A serine lay at the heart of this site, where a loop of the target ran into its last helix, beside a hydrophobic patch shared with a second helix. The target was a thioredoxin from Robertkochia, possibly a single domain of the full protein, and the binder was a nanobody. All structures and binding effects described here were predicted by computation, with no experimental measurement.

Target sequence: MNSVEGILFSGKNCGICTALKPKLSEVMNTYPGIDYRVVIAEEDPALAASHTVFNVPVLLILAEGREFRRYHGAFSLNEVKNDIDRLLSLMGD

Starting nanobody: QVQLVESGGGSVQAGGSLRLSCVASGDIRRIDSVGWFRQAPGKEREGVAALDILFGETYYADSVKGRFTVSLDNAKNTVYLQMNSLKPEDTALYYCAASRSWVDILEHPEEVDYWGQGTQVTVSA

Backbone model:
């Protein structure tokens, strides 16, 4: 059984993060099999550092615990959807 | 790479209408925003209208609100600008623009990744 995780690193005083969160949540809700969570980097700096996240926002897509893709700033949500679709297709067969 | 090709420019009298088209080709699956900018002789390029593809939000410069409409035909990969009630001050070279970001590119023109060659619109009094 394969696992896919999404981690959005966000911040307390991040305007792009504030605008991105609801949009990204809507995208990720179309993938109920993906374990998606938001981490406030200031509240867990060790986790952010362990993933080499020094600025926010950053979205990580992990496949079986390994980084598949990384997105930063006001990144393309169409790209995220296309990448997840391709990843899930590859893992399904 | 993405290529943008504008068409539909021309000359009209004030009060007239034109419809601009922009056909997008190449790696368009990563494009989140599209829109139109214009540049009159001796002036800086300014934003006109923009659209967020995934969520359908549209944005307009105050000078064109109520007169211009931006739209997208996903099946044809074509962005349109319907220009009604044209004024001489709308005279400019009109550029199609595309971005890999969902932001309002009229407020964030630095996020535009691809530009077309432009199509001339001339409005006579």
């Amino acid at each position: 059984m394969n696992s896919v995780e999404g981690i959005l690193f966000s911040g307390k005083n991040c305007g792009i993060c504030t605008a991105l969160k609801p949009k990204l949540s809507e995208v990720m809700n179309t993938y109920p099999g993906i374990d998606y969570r938001v981490v406030i980097a200031e509240e867990d700096p060790a986790l952010a550092a362990s993933h080499t996240v020094f600025n926010v926002p950053v979205l990580l897509i992990l496949a079986e615990g390994r980084e598949f893709r990384r997105y930063h700033g006001a990144f393309s949500l169409n790209e995220v959807k296309n990448d997840i679709d391709r990843l899930l297709s590859l893992m399904g067969d | 790479q993405v290529q943008l090709v504008e068409s539909g420019g021309g000359s009209v009298q004030a009060g007239g209408s034109l419809r601009l088209s922009c056909v997008a080709s190449g790696d368009i699956r990563r494009i989140d925003s599209v829109g139109w900018f214009r540049q009159a002789p001796g002036k800086e390029r300014e934003g006109v209208a923009a659209l967020d593809i995934l969520f359908g939000e549209t944005y307009y410069a105050d000078s064109v609100k109520g007169r211009f409409t931006v739209s997208l035909d996903n099946a044809k990969n074509t962005v349109y600008l319907q220009m009604n009630s044209l004024k001489p001050e709308d005279t400019a070279l009109y550029y199609c623009a595309a971005s890999r970001s969902w932001v309002d590119i009229l407020e964030h023109p630095e996020e535009v990744d691809y530009w077309g060659q432009g199509t001339q619109v001339t409005v006579s009094a």

Residues were numbered sequentially along each chain, without an antibody numbering scheme. The central serine was target S76. In the starting model, binder CDR1 met target S76 to N82, CDR2 lay against target K23, E26, L77 and K81, and CDR3 placed W102 among target I16, A19, L20, K23, A74 and L77. Every mutation was in the nanobody, and each variant was compared with the template, the best design up to that point.

## Variant 1: D32Q

D32Q in CDR1 was computed to be strongly unfavorable. The aspartate had hydrogen bonded to target S76 and N78 and to the backbone of L77 and N78, while glutamine gave no reliable binding geometry. Backbone NH groups at the start of a helix suit a short, negatively charged acceptor, which may explain the failure of a longer, neutral one.

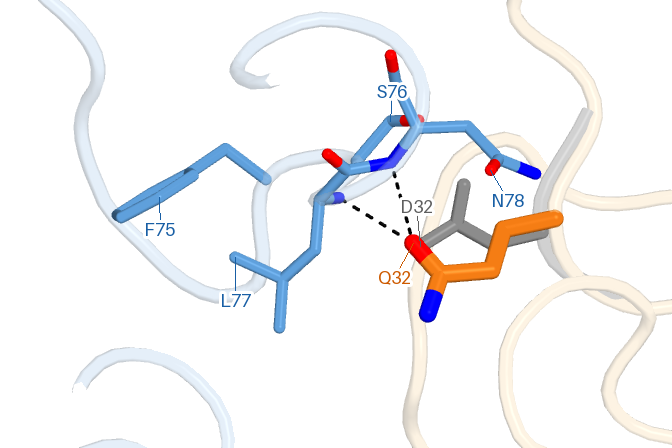
D32Q near target S76, L77 and N78, with the old side chain gray, the new one orange and target residues blue. Each close-up shows one of several predicted models, with close polar atoms joined by dashes; the text follows the consensus of the predictions, so the two can differ.

## Variant 2: D32L, L54I, W102A

Combining D32L in CDR1, L54I in CDR2 and W102A in CDR3 brought a large predicted loss, and the complex could not be modelled with confidence. The mutations removed the aspartate's hydrogen bonds, reshaped a side chain resting on target L77 and K81, and stripped the ring from the hydrophobic patch. Their separate shares were unresolved.

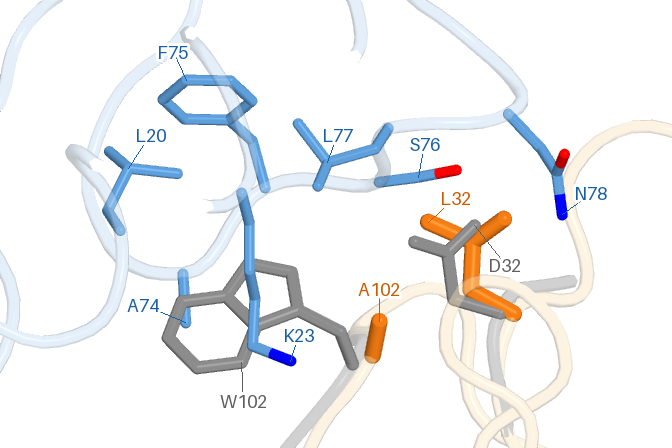
W102A and D32L, laid onto the template's pose, with target L20, K23, A74, S76 and N78.

## Variant 3: S101N

S101N in CDR3 underperformed in silico. Serine had both touched target A74 and hydrogen bonded to its backbone. Asparagine kept the touch without the bond, perhaps because its larger amide fitted less easily against the loop.

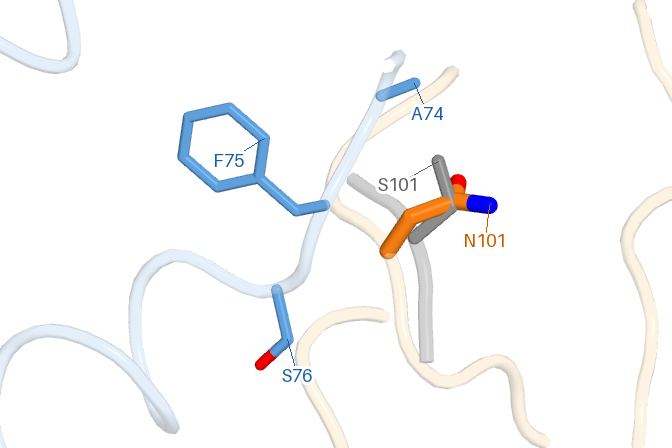
S101N beside target A74, F75 and S76.

## Variant 4: E57Y

The CDR2 mutation E57Y was predicted to destabilize the complex severely. Glutamate had formed a salt bridge with target K23, and the tyrosine variant found no dependable placement. Either the lost charge or the added bulk could have been responsible.

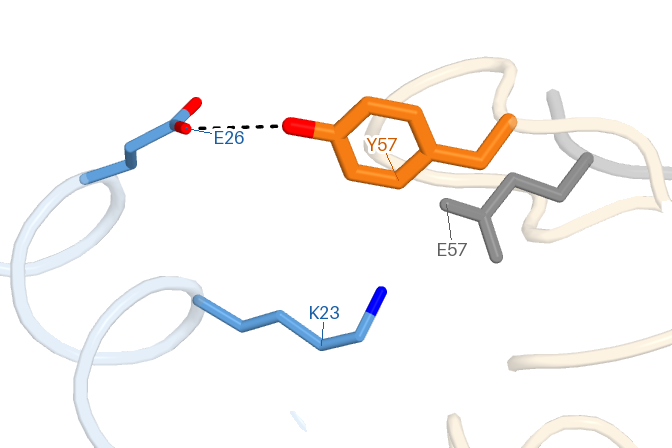
E57Y near target K23 and E26.

## Variant 5: I53T

I53T in CDR2 gave a predicted gain and became the template. Isoleucine had only grazed target N78, whereas threonine, also branched but polar, hydrogen bonded to it. A hydroxyl plausibly suited that amide better than a hydrocarbon did.

Other contacts shifted too. Binder D32 settled against target L77 as binder F55 left it, binder Y59 bonded to target K23, and binder W102 moved a hydrogen bond from the backbone of target F75 to that of G73.

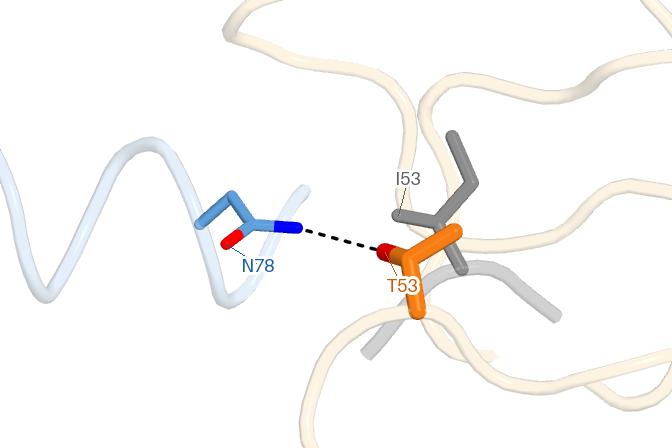
I53T next to target N78.

## Variant 6: S101N

On the new template, S101N was computed to be highly unfavorable. This time asparagine kept the bond to the target A74 backbone. However, neighboring binder W102 lost its contact with A74 and its main-chain bond with target F75, and its other hydrogen bond returned from G73 to F75. The cost may have come from disturbing how CDR3 lay along the loop.

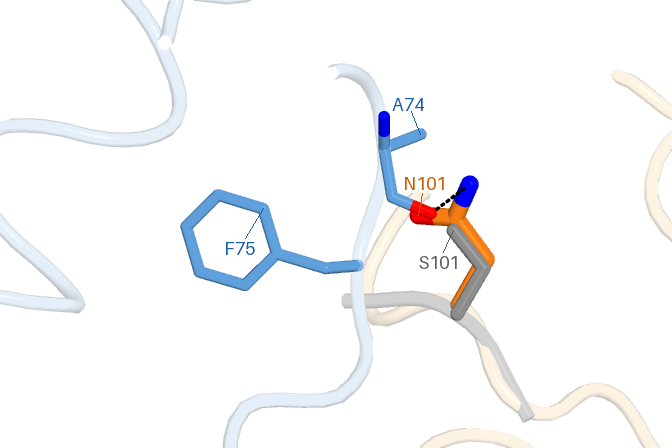
S101N with target A74 and F75.

## Variant 7: R30Y

With R30Y in CDR1, the design outperformed the template in silico and replaced it. Tyrosine preserved arginine's backbone bond to target S76 and its contact with E79, then added packing and a hydrogen bond at N82. A ring tipped with a hydroxyl seemed well suited to this polar helix face. Binder R100 also gained a salt bridge to target E79.

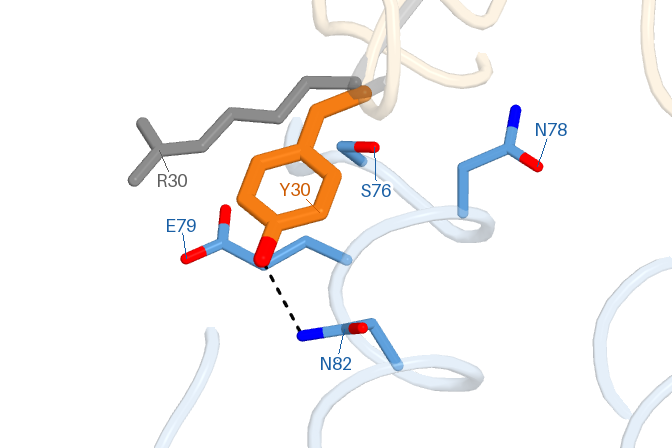
R30Y among target S76, N78, E79 and N82.

## Variant 8: R100E, W102F, V103L

Together, the CDR3 mutations R100E, W102F and V103L were predicted to stabilize the complex, and all were carried forward. Binder E100 gave up the salt bridge to target E79 but retained the main-chain bond with S76. Binder L103 leaned on target A74, as valine had.

Binder F102 still covered target I16, A19, L20, A74, F75 and L77 and kept the main-chain bond with F75. It lost tryptophan's bond to G73 and traded packing against K23 for a hydrogen bond from its own backbone. A smaller, nonpolar ring may have fitted the patch well, but no mutation could be credited alone.

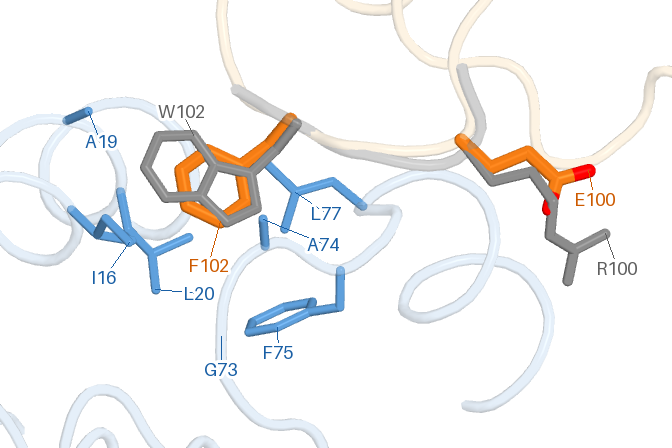
W102F and R100E with target I16, A19, L20, A74, F75 and L77.

## Variant 9: Y30T, S101G, F102S

A large predicted loss followed Y30T in CDR1 with S101G and F102S in CDR3. Threonine no longer reached target N82, glycine merely brushed the target loop, and serine at 102 made no lasting contact. Binder L103 moved from target A74 to K23, which lost its salt bridge with binder D52. Uncovering the hydrophobic patch was a likely contributor.

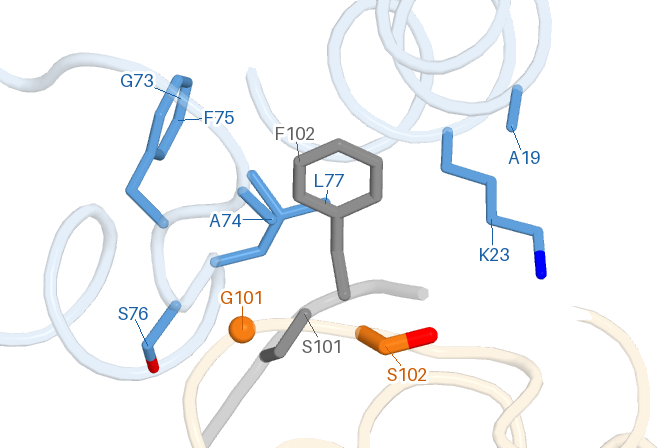
F102S and S101G near target A19, K23, A74, F75 and L77.

## Variant 10: Y59V

Y59V in CDR2 was computed to be about neutral and was not kept. By this stage the tyrosine only skimmed target K23, so little was apparently lost when valine made no stable contact.

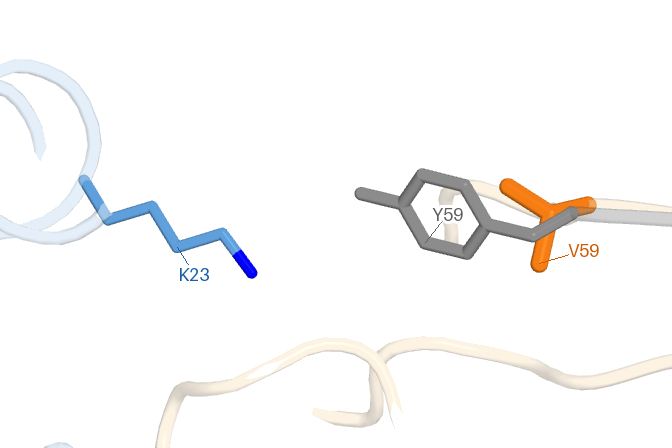
Y59V near target K23.

## Variant 11: Y30R, S101D, F102W

The combination of Y30R, S101D and F102W underperformed badly in silico. Arginine formed a salt bridge with target E79 but surrendered tyrosine's contacts with N82. Aspartate touched target A74 and F75 without serine's hydrogen bond, and tryptophan regained the G73 bond while leaving A74. Since R30 and W102 had both served in earlier templates, a carboxylate beside the loop's carbonyls was a reasonable suspect, though it was not tested alone.

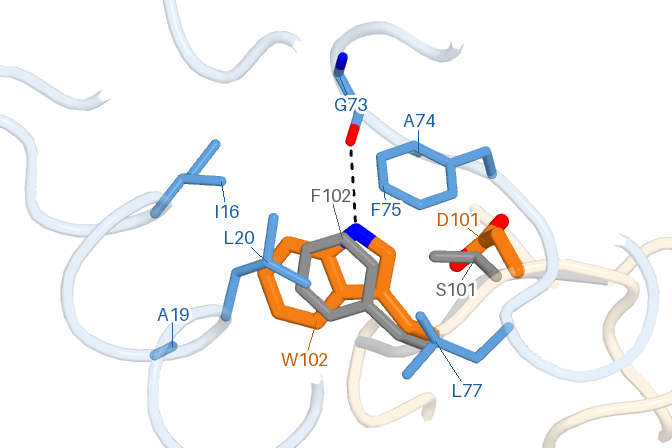
F102W and S101D with target I16, A19, L20, G73, A74 and F75.

## Variant 12: D52L, L54F, E100G

D52L and L54F in CDR2, joined by E100G in CDR3, were predicted to destabilize the complex greatly. No trustworthy arrangement emerged. Binder D52 had paired with target K23, L54 had rested on target L77, N78 and K81, and E100 had bonded to target S76 through its main chain. Lost charge, extra bulk and a more flexible loop could each have mattered.

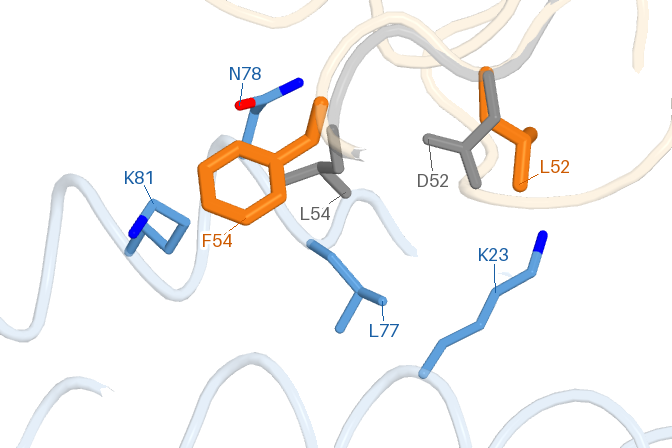
L54F and D52L, laid onto the template's pose, with target K23, L77, N78 and K81.

## Variant 13: S101I

S101I was computed to be unfavorable. Isoleucine stayed against target A74 but had no hydroxyl to offer its backbone, and binder F102 lost its backbone bond to target K23. As with asparagine, a change here appeared able to unsettle the neighboring aromatic residue.

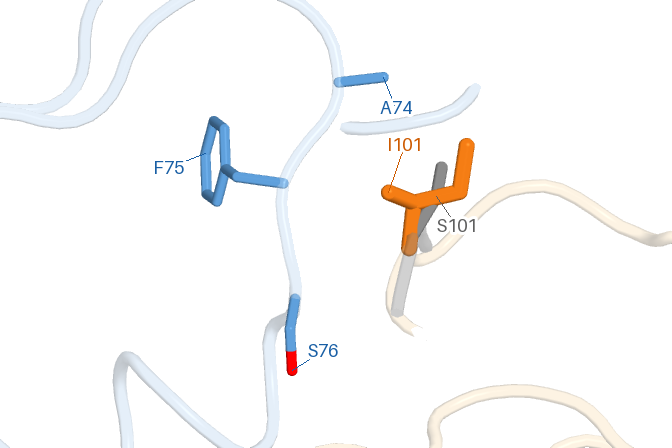
S101I beside target A74, F75 and S76.

## Variant 14: L54V, F55I, S101K

L54V and F55I in CDR2, with S101K in CDR3, produced no clear predicted change, so the template stayed. Valine held target L77 but lost N78 and K81, while isoleucine matched phenylalanine's contacts with target K23 and E26. Lysine touched target A74 without serine's hydrogen bond. That bond was therefore dispensable in this combination, and the contacts did not explain why lysine was tolerated.

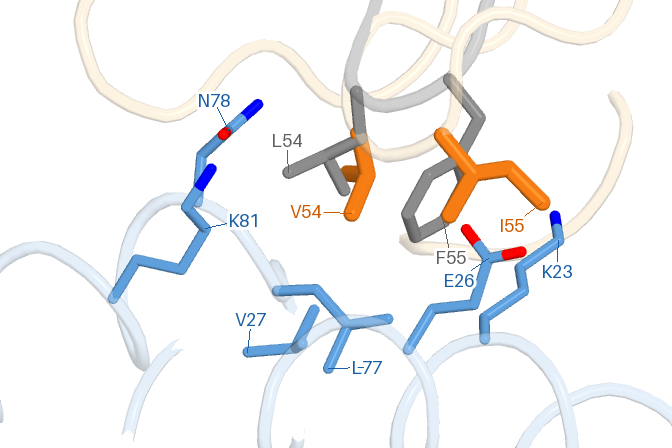
L54V and F55I with target K23, E26, L77, N78 and K81.

## Variant 15: D32E

D32E carried a large predicted loss. Glutamate still bonded to the backbone of target L77 and N78, but aspartate's other bonds to S76 and N78 disappeared. Binder L54 also left target N78, and binder S101 lost its bond to target A74. With charge unchanged, the extra methylene was the probable cause.

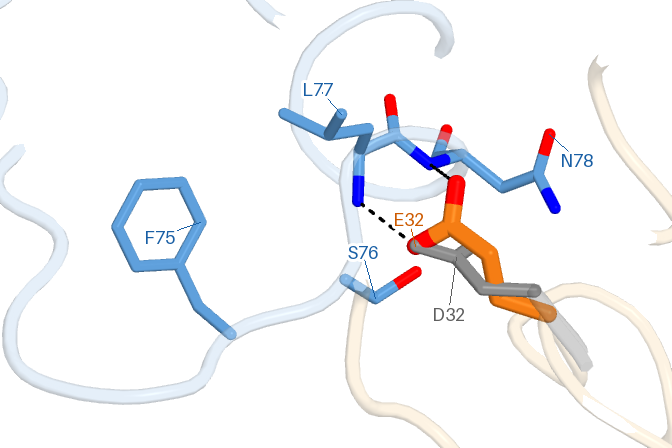
D32E against target S76, L77 and N78.

## Variant 16: L54V

Alone, L54V performed on a par with the template in silico and was not adopted. The shorter side chain again kept target L77 and released N78 and K81. Binder F55 picked up target V27 and L77, possibly compensating.

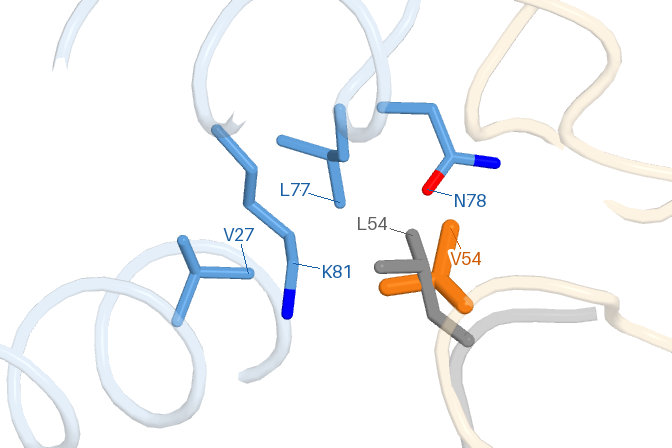
L54V near target V27, L77, N78 and K81.

## Variant 17: D32L

D32L by itself was predicted to destabilize the complex sharply, leaving no credible bound model. Leucine resembles aspartate in shape but cannot accept its hydrogen bonds from target S76, L77 and N78. With the glutamine and glutamate results, this suggested that both length and polar chemistry mattered.

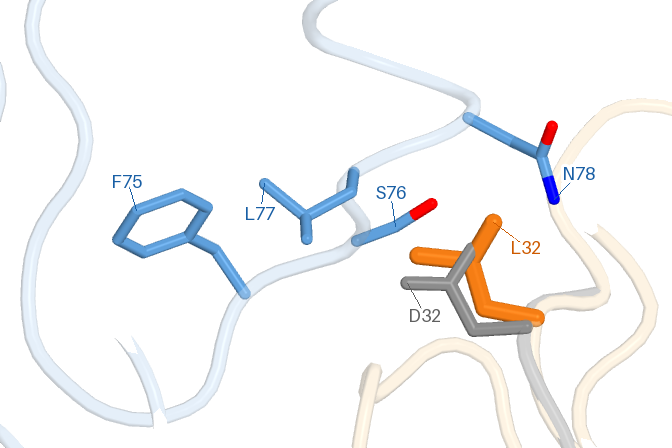
D32L, laid onto the template's pose, with target S76, L77 and N78.

## Variant 18: Y30R, L54F, F102Y

Y30R, L54F and F102Y together underperformed in silico. Arginine lost target N82, and phenylalanine at 54 exchanged target L77 for V27. Tyrosine at 102 bonded to the target G73 backbone but left I16 and A19, although binder L103 reached I16. Binder T53 and S101 lost their bonds to target N78 and A74, respectively. The new contacts seemingly did not repay these scattered losses.

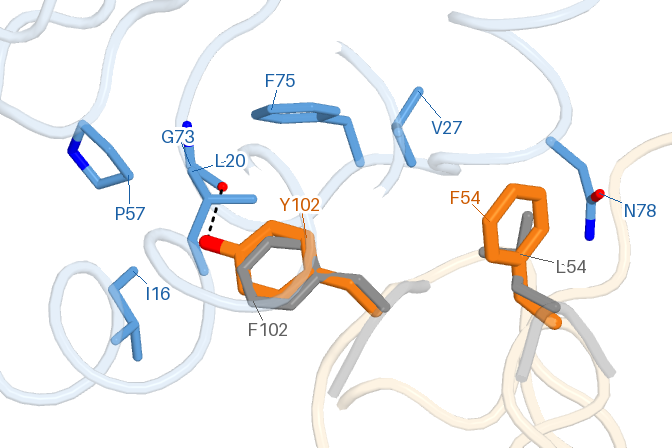
F102Y and L54F with target I16, L20, V27, G73, F75 and N78.

## Variant 19: Y30R, L54R, S101D

The set Y30R, L54R and S101D was computed to be very unfavorable, and its placement on the target was uncertain. It removed the tyrosine that had reached target N82, put a positive charge where leucine had met target L77 and K81, and replaced the hydroxyl bonded to target A74 with a carboxylate. Any of these could have contributed.

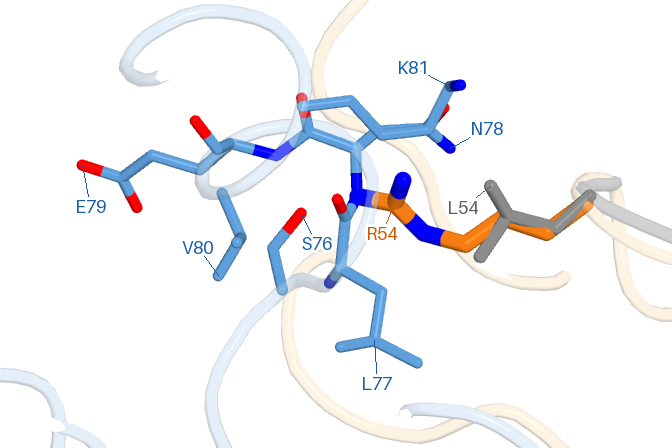
L54R, laid onto the template's pose, near target L77, N78 and K81.

## The final design and the target's preferences

The best design was variant 8, carrying R30Y, I53T, R100E, W102F and V103L. It far outperformed the starting nanobody in silico, and its interface was modelled with confidence.

Final sequence: QVQLVESGGGSVQAGGSLRLSCVASGDIRYIDSVGWFRQAPGKEREGVAALDTLFGETYYADSVKGRFTVSLDNAKNTVYLQMNSLKPEDTALYYCAASESFLDILEHPEEVDYWGQGTQVTVSA

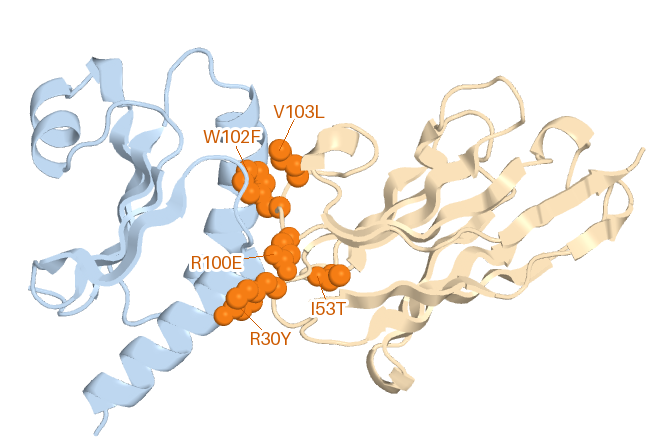
The final complex, with the target pale blue, the binder pale orange and the side chains that differ from the start as orange spheres.

The predictions favored an aspartate at binder 32, bonded to target S76, L77 and N78 at the start of the helix. Every replacement tried, even glutamate, caused a large predicted loss. Around it, they favored threonine at binder 53 for target N78 and tyrosine at binder 30 for target E79 and N82.

The hydrophobic patch of target I16, A19, L20, A74, F75 and L77 was best served by an aromatic ring at binder 102, with phenylalanine in the best design. Main-chain bonds from binder 100 and 102 to target S76 and F75 held CDR3 alongside it. Serine was the safest choice at binder 101, although lysine was tolerated in one combination.

Near target K23, the predictions supported keeping binder D52 and E57, though D52 was never changed alone and the E57 salt bridge was absent from the final model. Binder 54 accepted leucine or valine against target L77, while 55 and 59 also appeared forgiving. The changes to avoid were a longer or nonpolar residue at binder 32, tyrosine at 57, and asparagine or isoleucine at 101. Small residues at 102, aspartate at 101 and bulky residues at 54 also looked risky, on the weaker evidence of combined mutations.